The surface this binder covers is a helix with small and hydrophobic residues along its face, flanked by charged side chains and a neighboring loop and strand. It belongs to an SCP2 domain-containing protein from Streptomycetaceae, and the binder is an antibody Fv.

Target: MTVDHRTLFGALLADDDFTARLKDRGLSLYFVPPEPGAAVFVSSDGVAAGEPPFPPTLRFEMGQDTAHEIWSGRLPLMNAVVERRLAIKGPVGRVRQLADLLPAVCATYAELSARPRS

Starting design: VH: QVQLVQSGAEVKKPGASVKVSCKAFGYTDIDIFMHWVRQAPGQGLEWVGWIFLFNGKTNYAQKFQGRVTMTRDTSISTAYMELSRLRSDDTAVYYCARPDPKQYLKSVMAYWGQGTMVTVSS VL: DIQMTQSPSSVSASVGDRVTIACRASQSIGSRLNWYQQRPGKAPQLLIYAASTLQSGVPSRFSGSGSGTDFTLTINSLQPEDFATYYCQQGYSRPLTFGGGTKLEIK

The two are predicted to dock like this:
Amino acid sequence: MTVDHRTLFGALLADDDFTARLKDRGLSLYFVPPEPGAAVFVSSDGVAAGEPPFPPTLRFEMGQDTAHEIWSGRLPLMNAVVERRLAIKGPVGRVRQLADLLPAVCATYAELSARPRS
Amino acid sequence: QVQLVQSGAEVKKPGASVKVSCKAFGYTDIDIFMHWVRQAPGQGLEWVGWIFLFNGKTNYAQKFQGRVTMTRDTSISTAYMELSRLRSDDTAVYYCARPDPKQYLKSVMAYWGQGTMVTVSS
Amino acid sequence: DIQMTQSPSSVSASVGDRVTIACRASQSIGSRLNWYQQRPGKAPQLLIYAASTLQSGVPSRFSGSGSGTDFTLTINSLQPEDFATYYCQQGYSRPLTFGGGTKLEIK
């Protein structure tokens, strides 16, 4: 994987519209991979590695391969949940609020994944 | 420790442009926001804008829009701020600043360069 | 734009004194308020972020409080190195804005 959640959401938070939508909705996201110490917390204030500074609105438990398929637009969130590749913790209404942001996340992921690293 | 080292002082005439550099040492992570802040002599601090170093996306305070350009070269861990059509009230110390590499709070300026004095006089 | 108003603009104090500096935002910024110290001829240094969280390496005699629109920086038992100018800064919305500063001078 060439793009992790810290980089992805850092780039998204450089965008005023994405930042404002997180802020206005009070959304915060916590991505918990199986690797210890690799968790990432996202809010309109920024991205933090490790423990969240306050309780997240939504918690996502998934591995890097699952995240890649989701952000690539190849794996719908509900399919990942049904296949037990993703666990989502949080209120259903908050998942819905995230869903309409997914096109922006996937577009940014595609842009960043196409960049040469070196 | 993160260290930000800026280019040297500049003297410019009105109407000219200036380009200030800010080189990072210690931590050279590129998924961070680099801020530029200025301070006119004897005055307070004024935010100029930021750049997200990974993709180069910028946001400028409205008063500088159209005159400021922020860029970066991640291969040498360096950010740049260029200010054009200089006028005497652009005389200030220009600082680069960035968040702590452990917390990545985009609006918190944990580490600062030493500053670059830009003097605009006829 | 969110305006940040600091008071007082200057204060004279002695080593060992307790000093309180106020910062008011023109609209609610939650806890997204940072404090900086600037010694003469030096770059600013972060003291406190998120209203009350002490930056690593900052002495415990510094503390911050407040939320919404009203914030306070407190310096207990002033030391000679604390004579400087102090700035608040809101991190809630762009453009990021600073208070006008409070100059802390030796009496």
């Amino acid at each position: 994987m060439t793009v992790d959640h810290r980089t992805l959401f850092g780039a998204l938070l450089a965008d005023d519209d994405f930042t404002a939508r997180l802020k206005d909705r009070g959304l915060s996201l916590y991505f918990v991979p199986p690797e210890p110490g690799a968790a990432v917390f996202v809010s309109s204030d920024g991205v933090a590695a490790g423990e969240p500074p306050f309780p997240p609105t939504l918690r996502f438990e998934m591995g890097q391969d699952t995240a890649h398929e989701i952000w690539s637009g190849r794996l719908p969130l509900m399919n990942a949940v049904v296949e037990r590749r993703l666990a989502i913790k949080g209120p259903v209404g908050r998942v819905r609020q995230l869903a309409d942001l997914l096109p922006a996340v996937c577009a940014t992921y595609a842009e960043l994944s196409a960049r040469p690293r070196s | 420790q993160v260290q930000l080292v800026q280019s040297g002082a500049e003297v410019k005439k009105p109407g000219a442009s200036v380009k200030v550099s800010c080189k990072a040492f210690g931590y050279t992570d590129i998924d961070i926001f680099m801020h530029w802040v200025r301070q006119a002599p004897g005055q307070g601090l004024e935010w100029v804008g930021w750049i997200f170093l990974f993709n180069g996306k910028t946001n400028y305070a409205q008063k500088f829009q159209g005159r400021v350009t922020m860029t970066r070269d991640t291969s040498i861990s360096t950010a740049y701020m260029e200010l054009s059509r200089l006028r005497s009230d652009d005389t200030a110390v220009y600082y680069c600043a960035r968040p702590d590499p452990k917390q990545y709070l985009k609006s918190v300026m944990a580490y600062w360069g030493q500053g670059t004095m830009v003097t605009v006089s006829s | 734009d969110i305006q940040m108003t600091q008071s007082p603009s200057s204060v004279s104090a002695s080593v060992g004194d307790r000093v309180t500096i106020a910062c008011r935002a023109s609209q609610s910024i939650g806890s997204r308020l940072n404090w900086y110290q600037q010694r003469p001829g030096k770059a600013p240094q972060l003291l406190i972020y998120a209203a009350s969280t002490l930056q690593s390496g900052v002495p415990s005699r510094f503390s911050g409080s407040g939320s919404g629109t009203d914030f306070t920086l407190t310096i207990n038992s002033l030391q000679p190195e604390d004579f400087a100018t102090y700035y608040c800064q809101q991190g809630y919305s762009r453009p990021l804005t600073f208070g006008g500063g409070t100059k802390l001078e030796i009496k």

The structures and the direction of every binding change come from computation, and none is confirmed by measurement. Binder residues carry H: or L: for the heavy or light chain, while target residues have no prefix. Numbering is sequential along each chain. The starting design is the first running best.

Design 1 combines H:F52K, H:Y104E and H:L105W, which are predicted to strongly disfavor complex formation relative to the running best. At the start, H:Phe52 lies against Gly10, Ala11 and Ala14, H:Tyr104 pairs its backbone with Val47, and H:Leu105 grazes Asp45 and Val47. The variant has no reliable pose. Replacing two aromatics with charges is a plausible cause, but no single mutation can be blamed.

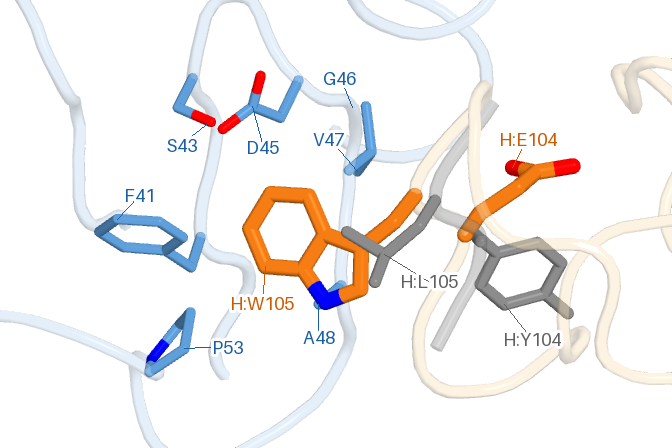
H:Y104E and H:L105W near Asp45, Gly46 and Val47, with old side chains in gray, new ones in orange and target residues in blue. These views use one predicted model apiece and draw its polar contacts as dashes; the discussion ignores those that don't recur across predictions.

With L:R94H in place, design 2 is expected to underperform the running best. L:Arg94, in CDR-L3, forms a salt bridge with Asp16. Histidine is shorter and mostly neutral, so it probably gives up that pairing, at a cost in this background, although the modelled complex is too uncertain to show it.

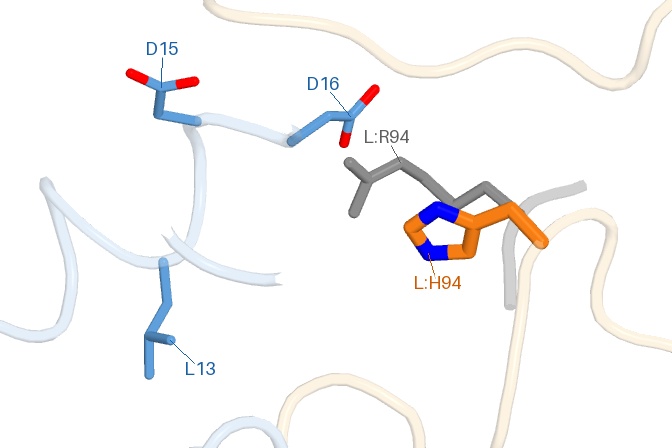
L:R94H beside Leu13, Asp15 and Asp16.

L:G91Y, in design 3, produces much tighter predicted binding than the running best. The CDR-L3 glycine has no steady target contact, the tyrosine only brushes Asp45, and H:Lys106 loses a hydrogen bond to Thr19. These contacts don't explain the gain, though the ring may brace the surrounding loops. This becomes the running best.

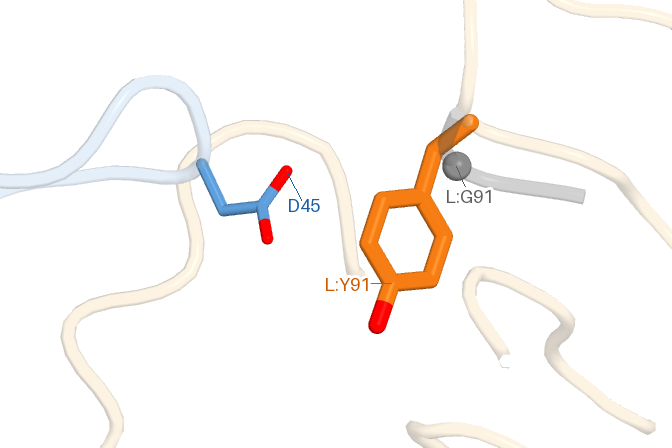
L:G91Y next to Asp45.

Relative to that running best, L:R32W in design 4 is predicted to strongly disfavor complex formation. L:Arg32, in CDR-L1, rests against Asp45 and forms a salt bridge with it. The variant cannot be placed with confidence, but a bulky neutral indole is presumably a poor partner for that carboxylate.

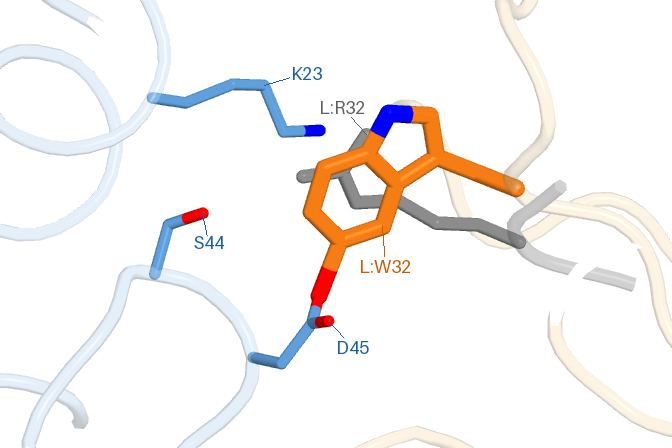
L:R32W with Lys23, Ser44 and Asp45.

With H:F52V in place, design 5 is computed to fall far short of the running best, and its pose is unresolved. Gly10, Ala11 and Ala14 offer very little side chain, leaving a shallow patch that the CDR-H2 phenyl ring covers. Valine is also hydrophobic, but likely too short to do that job.

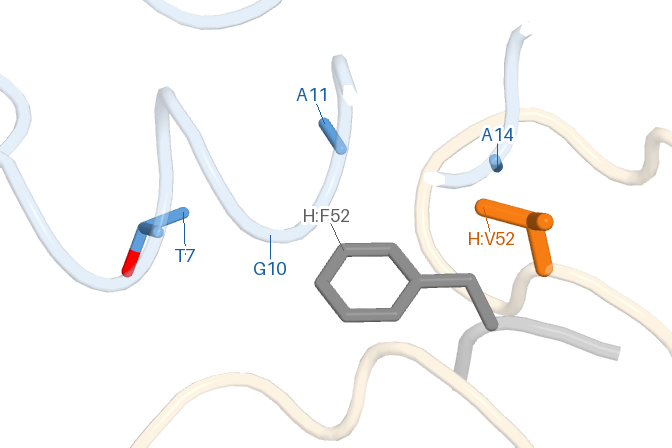
H:F52V facing Gly10, Ala11 and Ala14.

Pairing H:N59Y with L:R32W in design 6 produces much looser predicted binding, with no trustworthy pose. In the running best, H:Asn59 hydrogen bonds to the Ala14 backbone and L:Arg32 pairs with Asp45. Since L:R32W alone is already very costly, this says little about H:Tyr59 except that it offers no rescue.

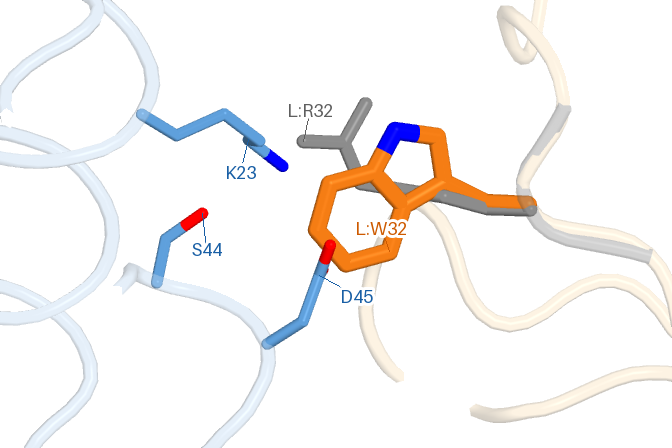
L:R32W near Lys23, Ser44 and Asp45, with the variant laid onto the earlier design's pose.

In design 7, H:D29Y, H:F52Y and L:R94S leave predicted complex formation about the same, so the running best stays. H:Asp29 and L:Arg94 lose their salt bridges to Arg6 and Asp16, and neither replacement makes a lasting contact. H:Tyr52 covers the same three helix residues as phenylalanine, H:Trp50 gains contact with Ala14, and H:Lys106 stops packing against Leu13. Either those bridges are dispensable here or gains and losses cancel.

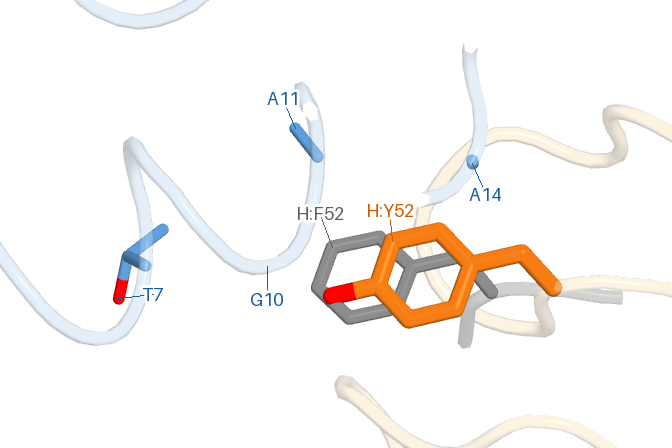
H:F52Y over Gly10, Ala11 and Ala14.

With H:D29Q and H:D31Q in place, design 8 is predicted to outperform the running best. Both CDR-H1 aspartates form salt bridges with Arg6, but H:Asp31 also sits near the like charge of Asp4. Now H:Gln29 hydrogen bonds to Arg6, while H:Gln31 touches and hydrogen bonds to Thr7. Elsewhere, H:Lys57 gains a salt bridge to Asp15 and H:Tyr104 a hydrogen bond to Ser43. Neutral amides may suit this mixed-charge patch, though neither mutation is tested alone. Both carry forward.

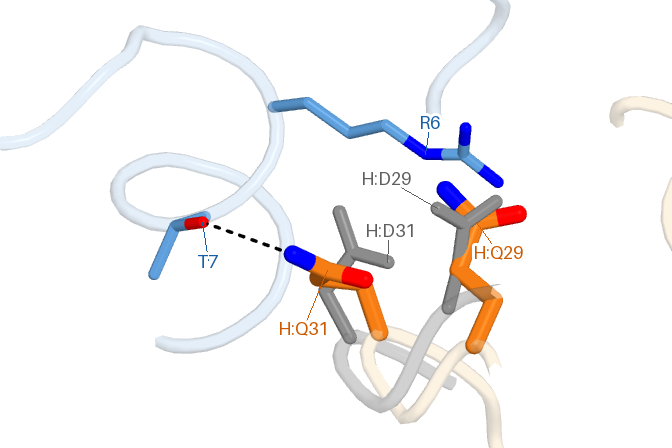
H:D29Q and H:D31Q beside Arg6 and Thr7.

H:Q29F with H:K106P, in design 9, produces far looser predicted binding than the running best. Beforehand, H:Gln29 bonds to Arg6, while H:Lys106 in CDR-H3 lies against Leu13 and Asp45 and shares a backbone hydrogen bond with the latter. No dependable pose emerges. Proline lacks a backbone NH and could distort that pairing, but phenylalanine also removes the amide at H:29.

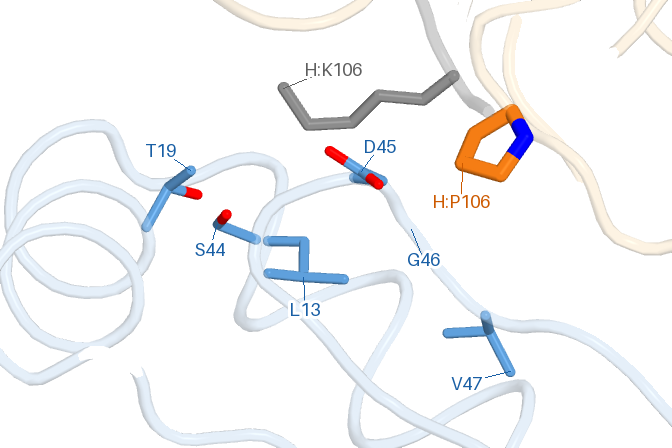
H:K106P among Leu13, Thr19 and Asp45.

Relative to the running best, H:K57I and H:Y104M in design 10 are expected to strongly disfavor complex formation. H:Lys57 pairs with Asp15, and H:Tyr104 spreads across Phe41, Ser43, Asp45 through Ala48, and Pro53. The new contacts are uncertain. Isoleucine has no charge and methionine no broad flat face, so either loss could matter.

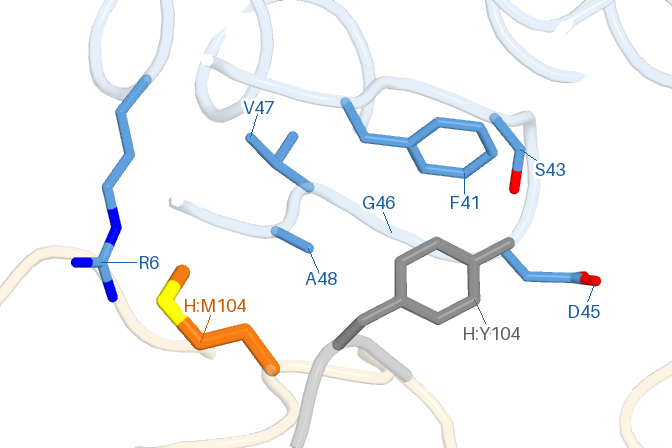
H:Y104M near Phe41, Ser43 and Val47, with the variant laid onto the earlier design's pose.

With H:F33Y and H:F54L in place, design 11 is modelled to underperform the running best. H:Phe33 contacts Leu13 and Ala14; tyrosine keeps Ala14 and hydrogen bonds to the Gly10 and Ala14 backbones, but no longer packs against Leu13. H:Leu54 only skims Thr7 and Leu112, where phenylalanine sits snugly, and H:Lys106 trades its Leu13 packing for a hydrogen bond. The added polar bonds may not repay the lost packing.

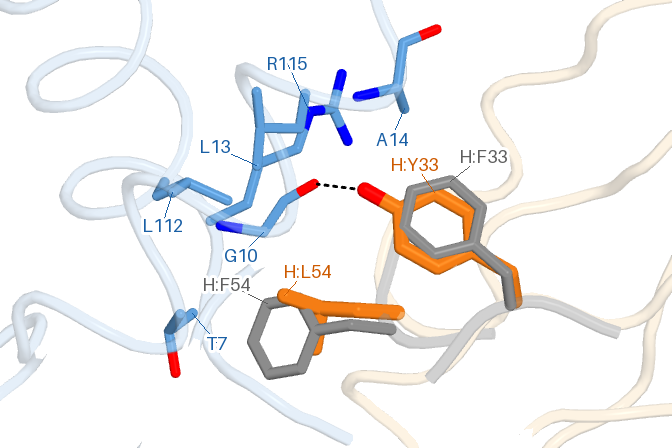
H:F33Y and H:F54L with Thr7, Gly10, Leu13, Ala14 and Leu112.

In design 12, H:Q31D, H:F54L and L:R94H produce tighter predicted binding than the running best. H:Asp31 exchanges the Thr7 contacts for its original Arg6 salt bridge. H:Leu54 gives up Thr7 and Leu112 but bonds through its backbone to Arg115, and L:His94 keeps only a glancing contact with Asp16. H:Trp50 meets Ala14 and H:Lys106 bonds to the Leu13 backbone, while H:Gln29 loses its Arg6 bond and H:Lys57 its Asp15 bridge. Two of these mutations appear in earlier losing designs and the third is a reversion, so context seems to matter in a way the contacts don't explain. All three carry forward.

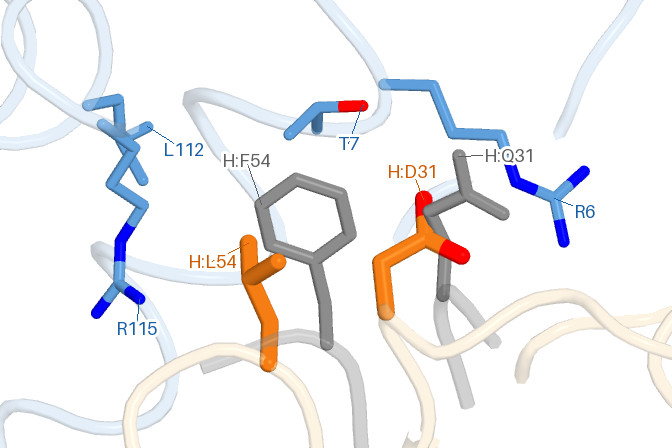
H:F54L and H:Q31D with Arg6, Thr7, Leu112 and Arg115.

Relative to the running best, H:Q29I, H:D31W and H:Y104F in design 13 are predicted to strongly disfavor complex formation. H:Ile29 loses a faint Arg6 contact, and H:Trp31 leans on Arg6 in place of the salt bridge. H:Phe104 touches more of the target than the tyrosine does, yet lacks its backbone hydrogen bond with Val47. The lost polar contacts may outweigh the wider packing, but the three effects cannot be separated.

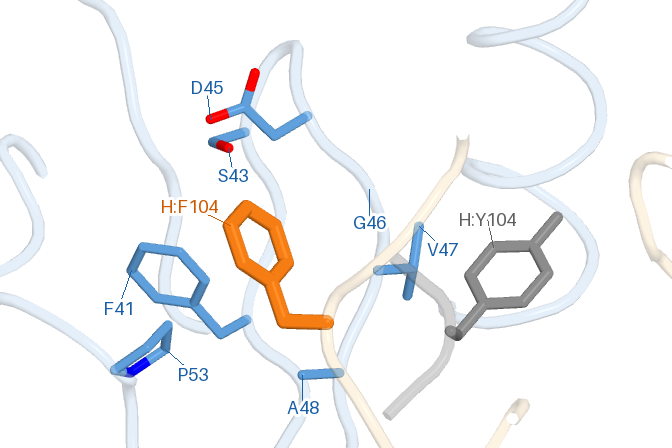
H:Y104F near Phe41, Gly46 and Val47, with the old binder laid onto the new pose.

With H:L54I in place, design 14 is expected to underperform the running best. The backbone bond to Arg115 survives, isoleucine adds contact with Thr7, and H:Asp31 gains packing against Arg6. None of that accounts for the decline; perhaps a beta-branched side chain fits this part of CDR-H2 less well.

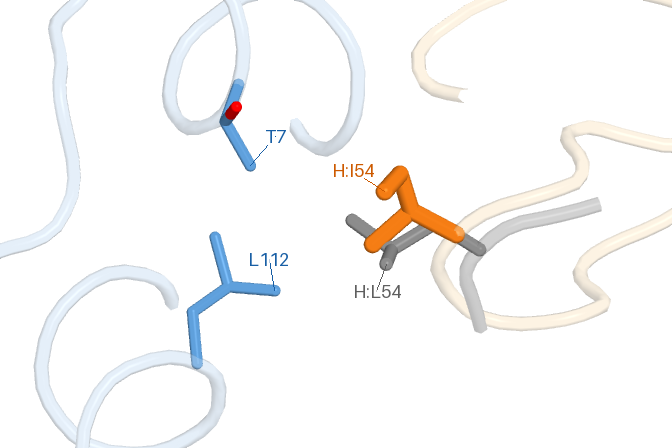
H:L54I beside Thr7 and Leu112.

H:Q29Y, H:F52Y and H:Q103Y, in design 15, produce predicted binding roughly equivalent to the running best, and are not kept. H:Tyr52 preserves the helix packing and adds a hydrogen bond to the Ala11 backbone. H:Tyr29 loses the light touch on Arg6, and H:Tyr103, like the glutamine, hardly reaches Val47. Tyrosine again looks tolerable at H:52.

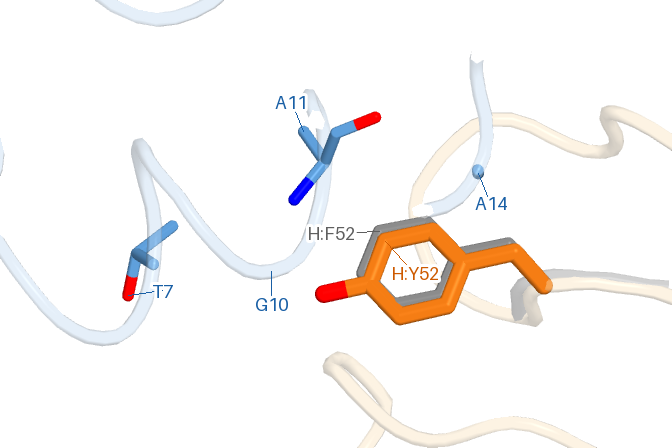
H:F52Y with Thr7, Gly10, Ala11 and Ala14.

The overall best is design 12, which is predicted to bind far better than the start and differs from it by H:D29Q, H:F54L, L:G91Y and L:R94H.

Final design: VH: QVQLVQSGAEVKKPGASVKVSCKAFGYTQIDIFMHWVRQAPGQGLEWVGWIFLLNGKTNYAQKFQGRVTMTRDTSISTAYMELSRLRSDDTAVYYCARPDPKQYLKSVMAYWGQGTMVTVSS VL: DIQMTQSPSSVSASVGDRVTIACRASQSIGSRLNWYQQRPGKAPQLLIYAASTLQSGVPSRFSGSGSGTDFTLTINSLQPEDFATYYCQQYYSHPLTFGGGTKLEIK

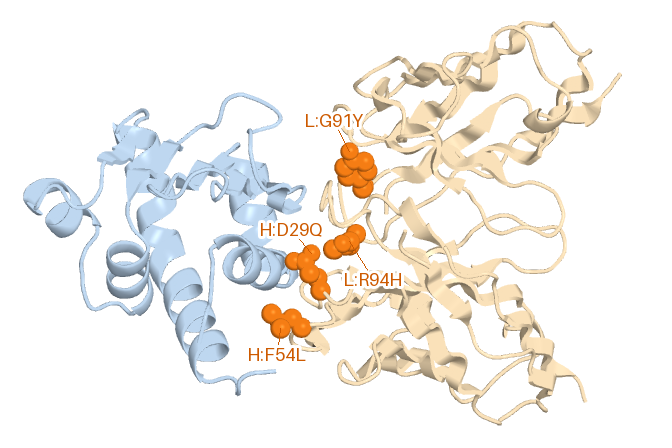
The whole final complex, with the target in pale blue, the binder in pale orange and side chains that differ from the start as orange spheres.

If you are designing against this surface, the predictions favor aromatic cover for the helix: phenylalanine or tyrosine at H:52 over Gly10, Ala11 and Ala14, supported by H:Phe33 and H:Trp50. At the loop and strand, they favor a positive L:Arg32 against Asp45 and tyrosine over glycine at L:91. They also favor keeping H:Tyr104 and H:Lys106, whose backbones pair with Val47 and Asp45, although that evidence comes only from combined mutations.

Around the edge, the best model pairs H:Asp31 with Arg6, H:Asn59 with Asp16 and L:Tyr92 with Lys23, while preferences at H:31, H:54 and L:94 appear to depend on the other mutations present. The predictions argue against valine at H:52, tryptophan at L:32 and isoleucine in place of H:Leu54, and more tentatively against a charge at H:52 or anything that disturbs the CDR-H3 backbone pairing.